A Helical Minibinder on a Regulatory Protein Domain

The target is a regulatory protein, represented by a sequence that may cover only one of its domains. The binder is a minibinder of 77 residues. Every structure here is a computed model, and every reported effect on binding comes from a computational score of the interface, not from an experiment.

Target sequence: MKLRIDTSAVSFICTRLPEQRIAFDTGQPKVDRETGQPLWQVQLMALDASGADVIAVTVPGDPSITVGQPTHVEGLVALPWSQEGRSGVAFRANSLRAAGAPLAGVITPPKVGPSSTSPSGTGKPVA

Starting binder sequence: SKERKAVKKLIDKEFDKMEKRLEKKGDEKNKTLVQNVRVIMLALLKMLSPSMVLKILDRLMKSLEKFFIQNKYFPPD

This is the structural model for those sequences.
Amino acid sequence: MKLRIDTSAVSFICTRLPEQRIAFDTGQPKVDRETGQPLWQVQLMALDASGADVIAVTVPGDPSITVGQPTHVEGLVALPWSQEGRSGVAFRANSLRAAGAPLAGVITPPKVGPSSTSPSGTGKPVA
Amino acid sequence: SKERKAVKKLIDKEFDKMEKRLEKKGDEKNKTLVQNVRVIMLALLKMLSPSMVLKILDRLMKSLEKFFIQNKYFPPD
């Protein structure tokens, strides 16, 4: 059963770079059966008046967003699951896209610009 | 403020503990997630009231712990 989520009072912020979903048994990209597009997963912080949660959202296509970026989420649905005494909620969206520049002071690994001359590798935070 | 500095200290304390635990387990993906979330929380502290940030922090820490236990980075299909 799909539960449609009203996101009009919810803000989303990307918390981890998007990753393409891979089928464990085949090593091949997972594909959306309806559209044929590769599936991507994004971890988002969902903020509302009562606090925040971290969720993982599956979306067809590469959302091209980065850490700390406010994110517009279209067609968010929750898929409750229960299996052998475990339960949880899977999330899917029709699309994810940037809703603004990343929050000030939040950076991703340097890929562009003058600071890319650093030789110390990826994942370096800047205060 | 005084309140904003106190909240910053709490954020740093809680995230230091969580990162150390994840580092000992060798959980690099969740360690990276936690590092990103800390930086986002510090950015939010500059934009939101300290009381709102505390509310976010309380709920968020519980959400992160559940996220680590349930499925390391992907829920079942």
């Amino acid at each position: 059963m799909k539960l449609r989520i009203d996101t009009s009072a919810v803000s989303f912020i990307c918390t981890r770079l998007p990753e393409q979903r891979i089928a464990f048994d085949t090593g091949q990209p997972k594909v959306d059966r309806e559209t044929g597009q590769p599936l991507w997963q994004v971890q988002l912080m969902a903020l509302d008046a009562s606090g925040a949660d971290v969720i993982a959202v599956t979306v067809p296509g590469d959302p091209s967003i980065t850490v700390g970026q406010p994110t517009h989420v279209e067609g968010l649905v929750a898929l409750p699951w229960s299996q052998e005494g475990r339960s949880g909620v899977a999330f899917r969206a029709n699309s994810l896209r940037a809703a603004g520049a990343p929050l000030a002071g939040v950076i991703t690994p340097p890929k562009v610009g003058p600071s890319s001359t650093s030789p110390s590798g990826t994942g370096k935070p800047v205060a | 403020s005084k309140e904003r500095k106190a909240v910053k200290k709490l954020i740093d304390k809680e995230f230091d503990k969580m990162e150390k635990r994840l580092e000992k387990k060798g959980d690099e993906k969740n360690k990276t997630l936690v590092q990103n979330v800390r930086v986002i929380m510090l950015a939010l502290l500059k934009m939101l009231s300290p009381s709102m940030v505390l509310k976010i922090l309380d709920r968020l820490m519980k959400s992160l712990e559940k996220f680590f236990i349930q499925n390391k980075y992907f829920p079942p299909d």

In its starting model, the binder lays two helices and a short C-terminal tail across strands and loops of the target. On helix 2, Lys29 pairs with target Glu19 while lying close to the like-charged Arg16, and Asn36 hydrogen-bonds to the backbone of Thr15. Ile40 is the most deeply engaged residue of this helix, touching target Ile13, Thr15, Met45, Gly68 and Val106. Further along, Ala43, Leu44 and Met47 meet Leu103. On helix 3, Arg59 pairs with Asp53, Ser63 hydrogen-bonds to the backbone of Val54, and Leu60, Leu64 and Phe67 cover a largely nonpolar strand surface. In the tail, Pro76 rests on Trp81 and Asp77 pairs with Lys30. Each trial below replaces one or two binder residues in the incumbent, the best design so far.

1. Trial 1 makes the replacements Leu33→Val/Leu64→Phe. The result is a poorer predicted binder, so the incumbent stays. Leu33, on helix 2, touches target Thr15 and Gln43; Val33 reaches neither and lies against Arg16 instead. Phe64, on helix 3, keeps the contact with Val54 that Leu64 had. Nearby, Ile40 loses Thr15 and Met45. Valine's shorter side chain may leave a gap beside Thr15 and Gln43, though the pair cannot be separated.

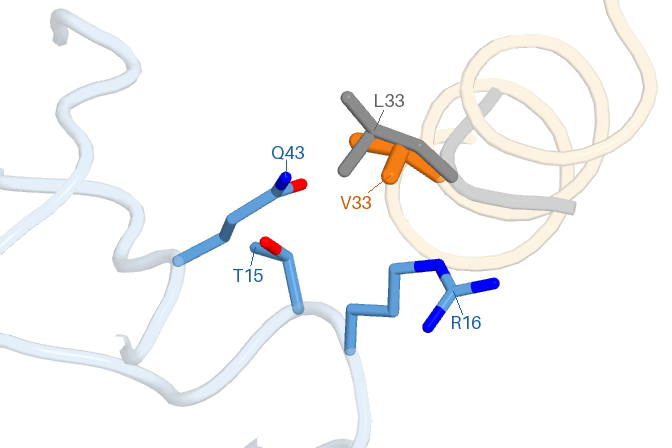
Leu33→Val on the binder, with target Thr15, Arg16 and Gln43; the old side chain is gray, the new one orange and the target's residues blue. Here and below, any dashes link polar atoms that lie close in one sampled model; some don't hold up in repeat predictions, and the text doesn't count them.

2. Trial 2 makes the replacements Ser63→Lys/Pro75→Ile. They are predicted to impair binding, and neither is kept. Ser63, on helix 3, touches target Asp53 and hydrogen-bonds to the backbone of Val54. Lys63 forms a salt bridge with Asp53 but gives up that hydrogen bond, and Arg59 loses its own salt bridge with the same aspartate. In the tail, residue 75 makes only light contacts before and after. The new charge pair probably adds little because it takes the place of an existing one.

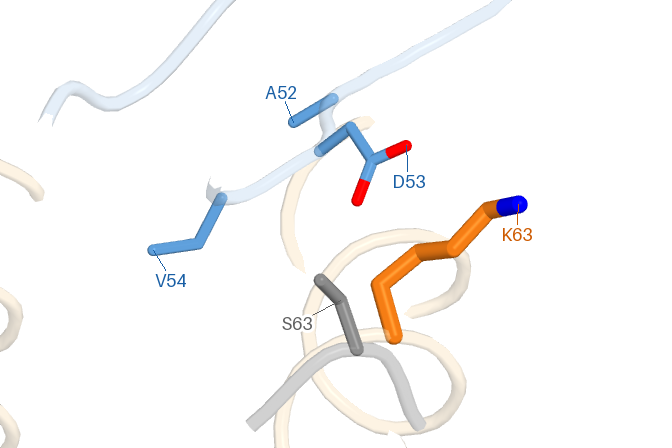
Ser63→Lys on the binder, with target Ala52, Asp53 and Val54.

3. Trial 3 makes the replacements Leu33→Gly/Ile40→His. Predicted affinity falls sharply, and the incumbent is unchanged. Before the change, Leu33 touches target Thr15 and Gln43, while Ile40 sits among Ile13, Thr15, Met45, Gly68 and Val106. Afterward the model no longer places the binder reliably, so no new contacts can be read at either position. A plausible reason is that glycine removes one nonpolar side chain while histidine puts a polar ring where a greasy one had been.

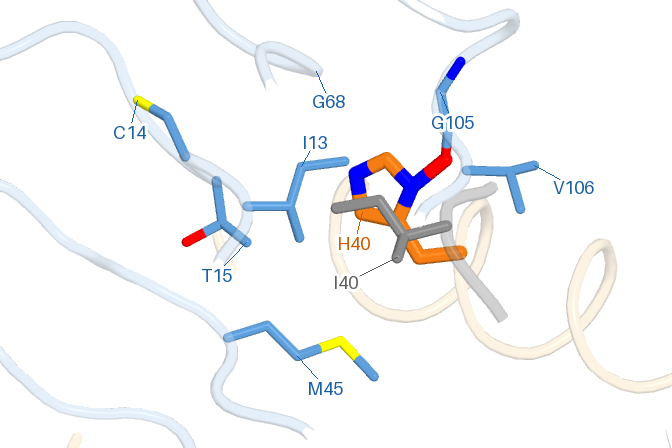
Ile40→His on the binder, with target Ile13, Cys14, Thr15, Met45, Gly68, Gly105 and Val106.

4. Trial 4 makes the single replacement Ile56→Tyr. Predicted affinity is essentially unchanged, and the incumbent keeps its isoleucine. Ile56, on helix 3, touches target Gly51; Tyr56 keeps that contact and adds Leu47 and Ala52. Val37 and Met41 also come against Met45, and the backbone of Leu60 hydrogen-bonds with that of Ala52. The contacts alone do not show why so many additions bring no predicted benefit.

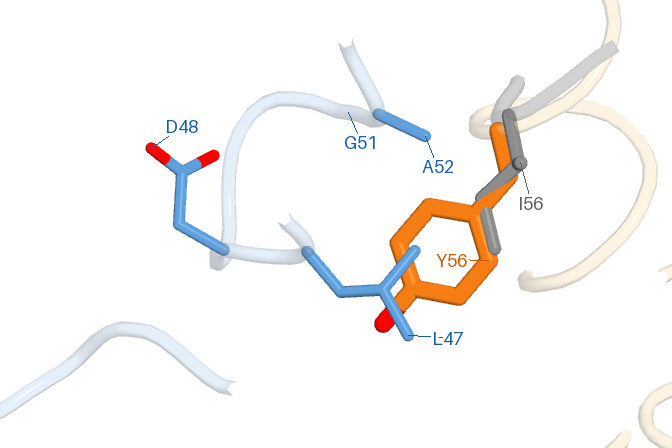
Ile56→Tyr on the binder, with target Leu47, Asp48, Gly51 and Ala52.

5. Trial 5 makes the single replacement Met41→Trp. It is expected to hurt binding badly, and methionine stays. Met41, on helix 2, only grazes target Met45, whereas Trp41 lies firmly against Met45, Leu47 and Ala52. Ser63 gains a hydrogen bond to Asp53, and Lys55 loses its contact with Ser50. The contact changes do not account for so large a drop; the bulk of tryptophan may simply be hard to fit between the helix and the target.

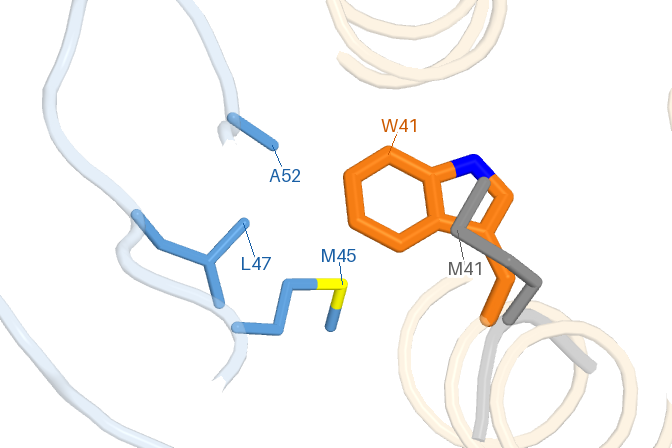
Met41→Trp on the binder, with target Met45, Leu47 and Ala52.

6. Trial 6 makes the replacements Val37→Leu/Gln70→Arg. Together they give a poorer predicted binder, and the incumbent stands. Val37, on helix 2, touches target Thr15; Leu37 holds that contact and extends to Met45 and Val54. On helix 3, Gln70 has slight contacts with Ser87 and Gly88, while Arg70 has no lasting one. Leu33 loses Gln43 and Ile40 loses Met45. The larger leucine may be crowding its neighbors, gaining contacts at their expense.

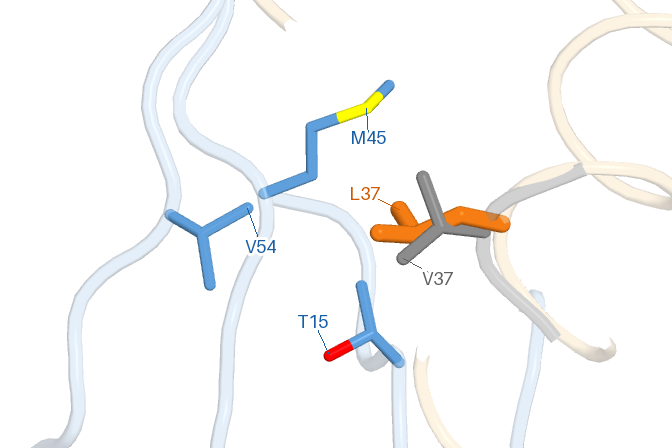
Val37→Leu on the binder, with target Thr15, Met45 and Val54.

7. Trial 7 makes the replacements Leu33→Tyr/Val37→Tyr. The predicted affinity comes out about level with the incumbent's, so neither is adopted. Tyr33 exchanges Leu33's contacts with target Thr15 and Gln43 for contact with Arg16 and a hydrogen bond to Glu19. Tyr37 keeps Val37's contact with Thr15, adds hydrogen bonds to Thr15 and Gln43, and also touches Gln43, Met45 and Val54. Meanwhile, Lys29 loses both Arg16 and its salt bridge with Glu19. The polar gains may be offset by that lost charge pair.

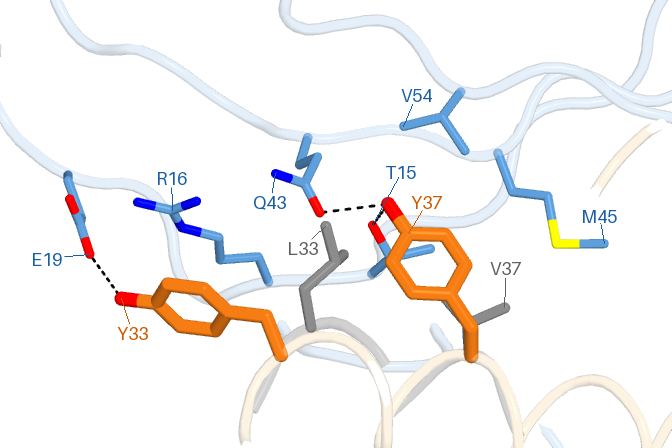
Leu33→Tyr/Val37→Tyr on the binder, with target Thr15, Arg16, Glu19, Gln43, Met45 and Val54.

8. Trial 8 makes the replacements Val39→Lys/Phe67→Gln. The pair is predicted to improve binding, and both are carried forward in a new incumbent. Lys39, on helix 2, keeps Val39's contact with target Val106. On helix 3, Phe67 lies against Gln43, Val54, Ile55 and Ala56, while Gln67 has only light contact with three of these. Leu33 gains Val54, and Leu60 gains a backbone hydrogen bond with Ala52. Glutamine may suit the polar side of this mixed surface, but the trial cannot divide credit between the two.

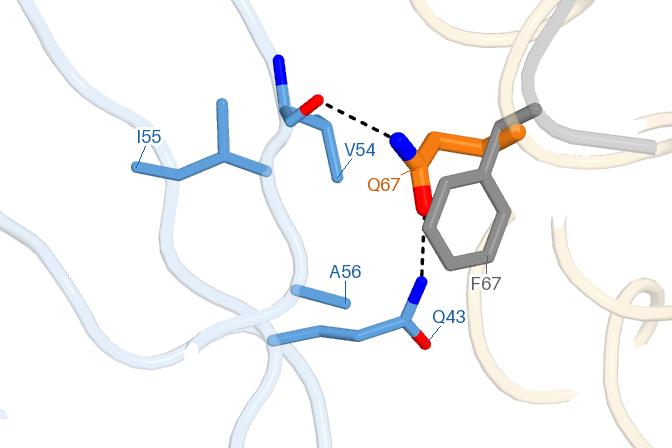
Phe67→Gln on the binder, with target Gln43, Val54, Ile55 and Ala56.

9. Trial 9 makes the replacements Ala43→Gly/Asp77→Glu. This is a poorer predicted binder, and the incumbent keeps alanine and aspartate. Ala43, on helix 2, touches target Leu103; Gly43 has no lasting contact. In the tail, Asp77 forms salt bridges with Arg21 and Lys30 in this incumbent. Glu77 carries the same charge but forms neither, leaving a hydrogen bond from its backbone to Arg21. The loss of both charge pairs is a likely contributor, although the glycine may share the blame.

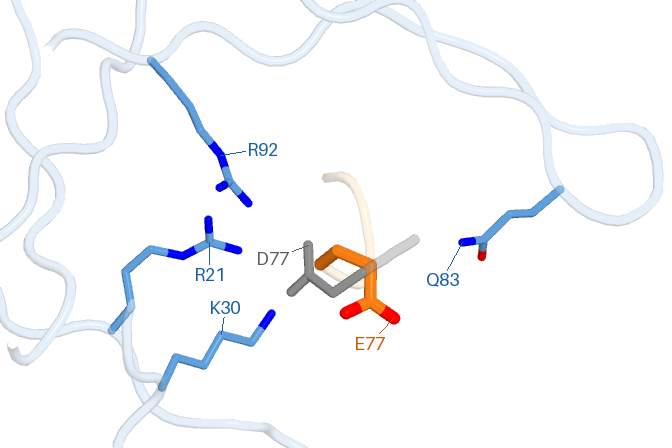
Asp77→Glu on the binder, with target Arg21, Lys30, Gln83 and Arg92.

10. Trial 10 makes the replacements Leu44→Val/Leu64→Tyr. Predicted affinity falls by a large margin, and both leucines remain. Leu44, on helix 2, has light contacts with target Ile13, Met45, Leu47 and Leu103; Val44 keeps only Ile13 and Leu103. On helix 3, Tyr64 loses Leu64's contact with Val54. Arg59 also gives up its salt bridge with Asp48, its hydrogen bond to Ser50 and its contact with Gly51. Losing that charged anchor may explain much of the drop, whichever replacement causes it.

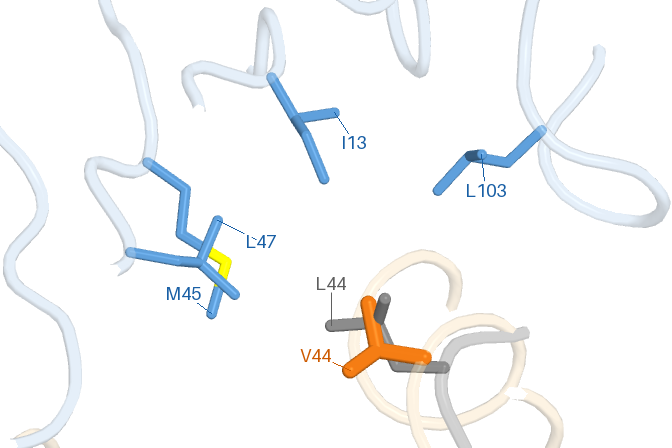
Leu44→Val on the binder, with target Ile13, Met45, Leu47 and Leu103.

11. Trial 11 makes the single replacement Gln67→Leu. It is predicted to impair binding, and glutamine stays. Gln67 has light contacts with target Gln43, Val54 and Ala56, whereas Leu67 settles against Val54 alone. Farther off, Met52 loses Ala49, Pro75 loses Ala90, and Asp77 loses its salt bridge with Arg21. A likely reason is that leucine cannot offer the polar group that glutamine can present near Gln43.

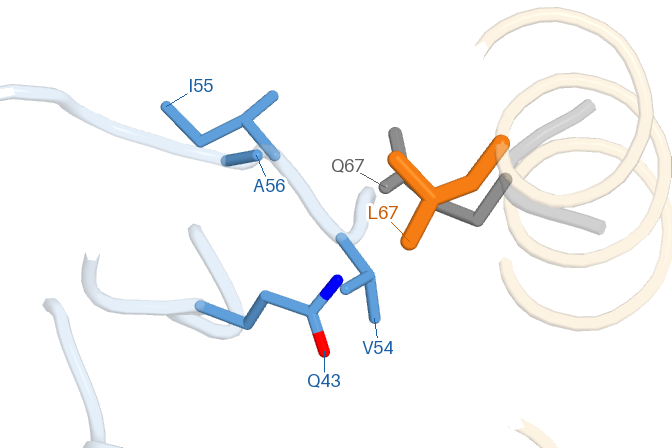
Gln67→Leu on the binder, with target Gln43, Val54, Ile55 and Ala56.

12. Trial 12 makes the replacements Asn36→Gln/Tyr73→Thr. Together they are expected to hurt binding severely, and the incumbent is retained. Asn36, on helix 2, hydrogen-bonds to the backbone of target Thr15 and touches Val67; Gln36 keeps only Val67. In the tail, Tyr73 lies against Trp81 and Arg86, while Thr73 merely brushes Arg86. Glutamine has the same amide on a longer side chain, which may no longer suit the spot beside Thr15. The tail change could also contribute.

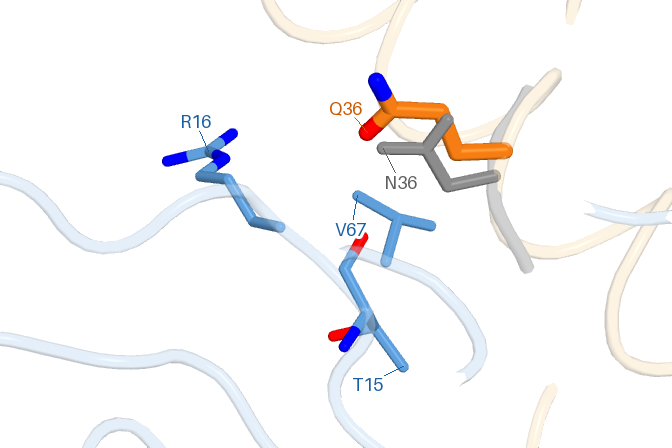
Asn36→Gln on the binder, with target Thr15, Arg16 and Val67.

13. Trial 13 makes the replacements Leu33→Phe/Lys39→Val. The pair is a much poorer predicted binder, and neither is kept. Phe33 retains Leu33's contacts with target Thr15, Gln43 and Val54 and adds Arg16; Val39 still touches Val106, as Lys39 does. The direct contacts therefore do not explain the fall. Elsewhere, Arg59 loses its salt bridge with Asp48, and Leu60 loses its backbone hydrogen bond with Ala52. These polar losses may matter, but their cause is unclear.

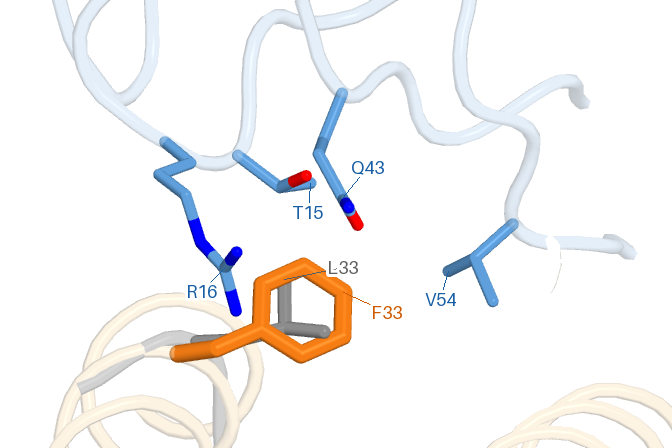
Leu33→Phe on the binder, with target Thr15, Arg16, Gln43 and Val54.

14. Trial 14 makes the single replacement Thr32→Asp. It is a better predicted binder and becomes the incumbent. Thr32, on helix 2, has no lasting contact with the target, whereas Asp32 forms a salt bridge with Arg16. Some contacts are lost elsewhere: Leu33 leaves Thr15, Pro75 leaves Ala90, and Asp77 loses its salt bridge with Lys30. The likely benefit is an acidic partner for an arginine that previously had only the like-charged Lys29 close by.

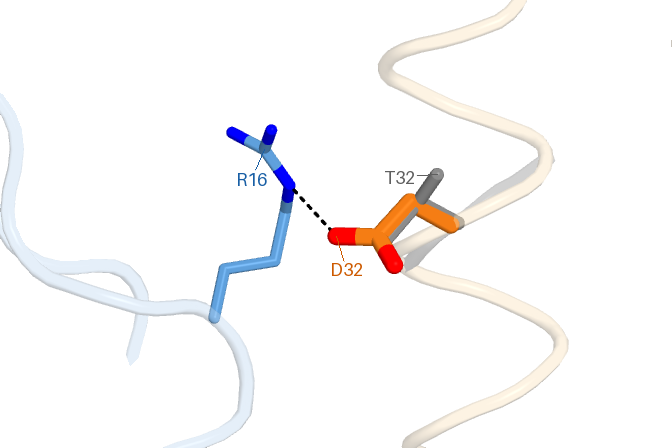
Thr32→Asp on the binder, with target Arg16.

15. Trial 15 makes the replacements Ile40→Met/Lys46→Asp. Predicted affinity drops steeply, and the incumbent keeps both original residues. Met40 retains Ile40's contacts with target Ile13, Thr15, Met45 and Val106 but loses Gly68. Residue 46, also on helix 2, has no lasting contact as lysine or as aspartate. Methionine's flexible chain may fill the site less well than branched isoleucine, yet the small contact change does not explain so large an effect.

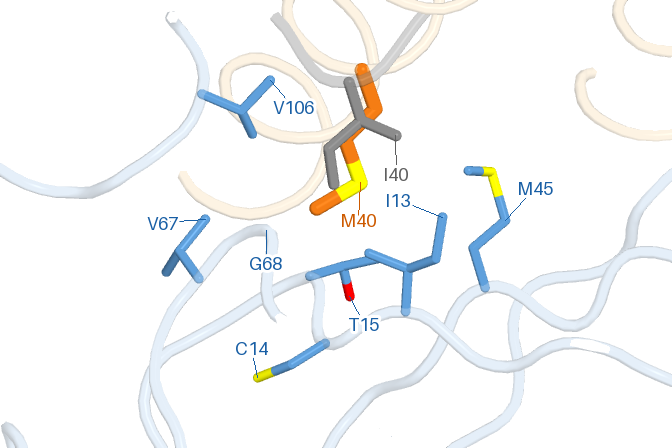
Ile40→Met on the binder, with target Ile13, Cys14, Thr15, Met45, Val67, Gly68 and Val106.

16. Trial 16 makes the replacements Tyr73→Asn/Phe74→Pro. The pair is predicted to improve binding, and both join the incumbent. Tyr73 lies against target Arg86 and Phe74 against Trp81; after the change, the backbones of Asn73 and Pro74 each hydrogen-bond to Arg86. On helix 3, Asn71 gains a hydrogen bond to Gln43 and Gln67 touches Gln43 more firmly, though Gln67 loses a hydrogen bond to the backbone of Val54. Proline's restricted backbone may help steady the tail, but the two effects are not separated.

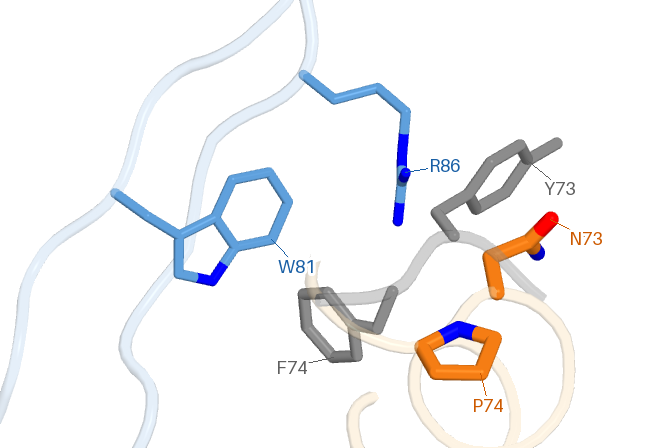
Tyr73→Asn/Phe74→Pro on the binder, with target Trp81 and Arg86.

The overall best is the design from Trial 16. It carries Thr32→Asp, Val39→Lys, Phe67→Gln, Tyr73→Asn and Phe74→Pro, and is predicted to bind far better than the starting design.

Final binder sequence: SKERKAVKKLIDKEFDKMEKRLEKKGDEKNKDLVQNVRKIMLALLKMLSPSMVLKILDRLMKSLEKQFIQNKNPPPD

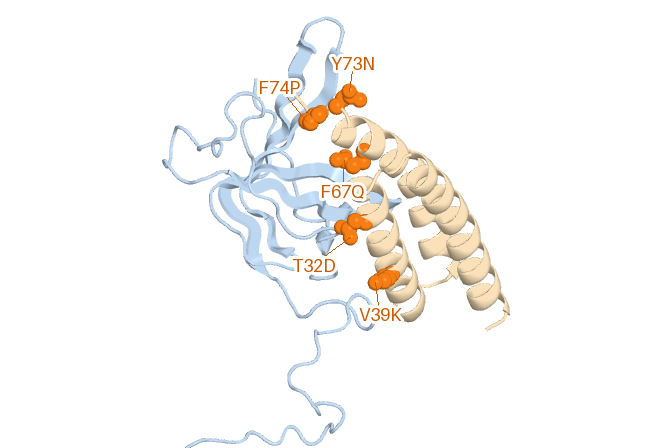
The whole final complex, with the target pale blue, the binder pale orange and the side chains that differ from the start shown as orange spheres.

What this target wants from a binder

The predictions favor a nonpolar core with well-placed polar and charged groups around it. At position 40, isoleucine fits the site formed by target Ile13, Thr15, Met45, Gly68 and Val106; the histidine and methionine trials both fall sharply, though each includes a second replacement. Leucine remains the favored choice at 64, beside Val54, and at 44, near Leu103, with the same caution about paired changes. At 33, no alternative beats leucine, but none is tested alone.

Charge matters most clearly at position 32, where aspartate alone answers target Arg16 and raises predicted affinity. Lys29 facing Glu19, Arg59 facing Asp48 and Asp53, and Asp77 facing Lys30 complete the charge pattern in the final model. At 36, asparagine reaches the backbone of Thr15, and the longer glutamine appears less suitable, although that trial also alters the tail. At 67, glutamine is favored over leucine in a direct comparison. Lysine at 39 and the Asn73/Pro74 tail are supported only as parts of successful pairs.

What to avoid is bulk or extra contact for its own sake. Tryptophan at 41 touches more of the target yet is predicted to bind far worse, and tyrosine at 56 gains contacts with no predicted benefit. The predictions favor side chains that suit their immediate surroundings and leave neighboring contacts intact.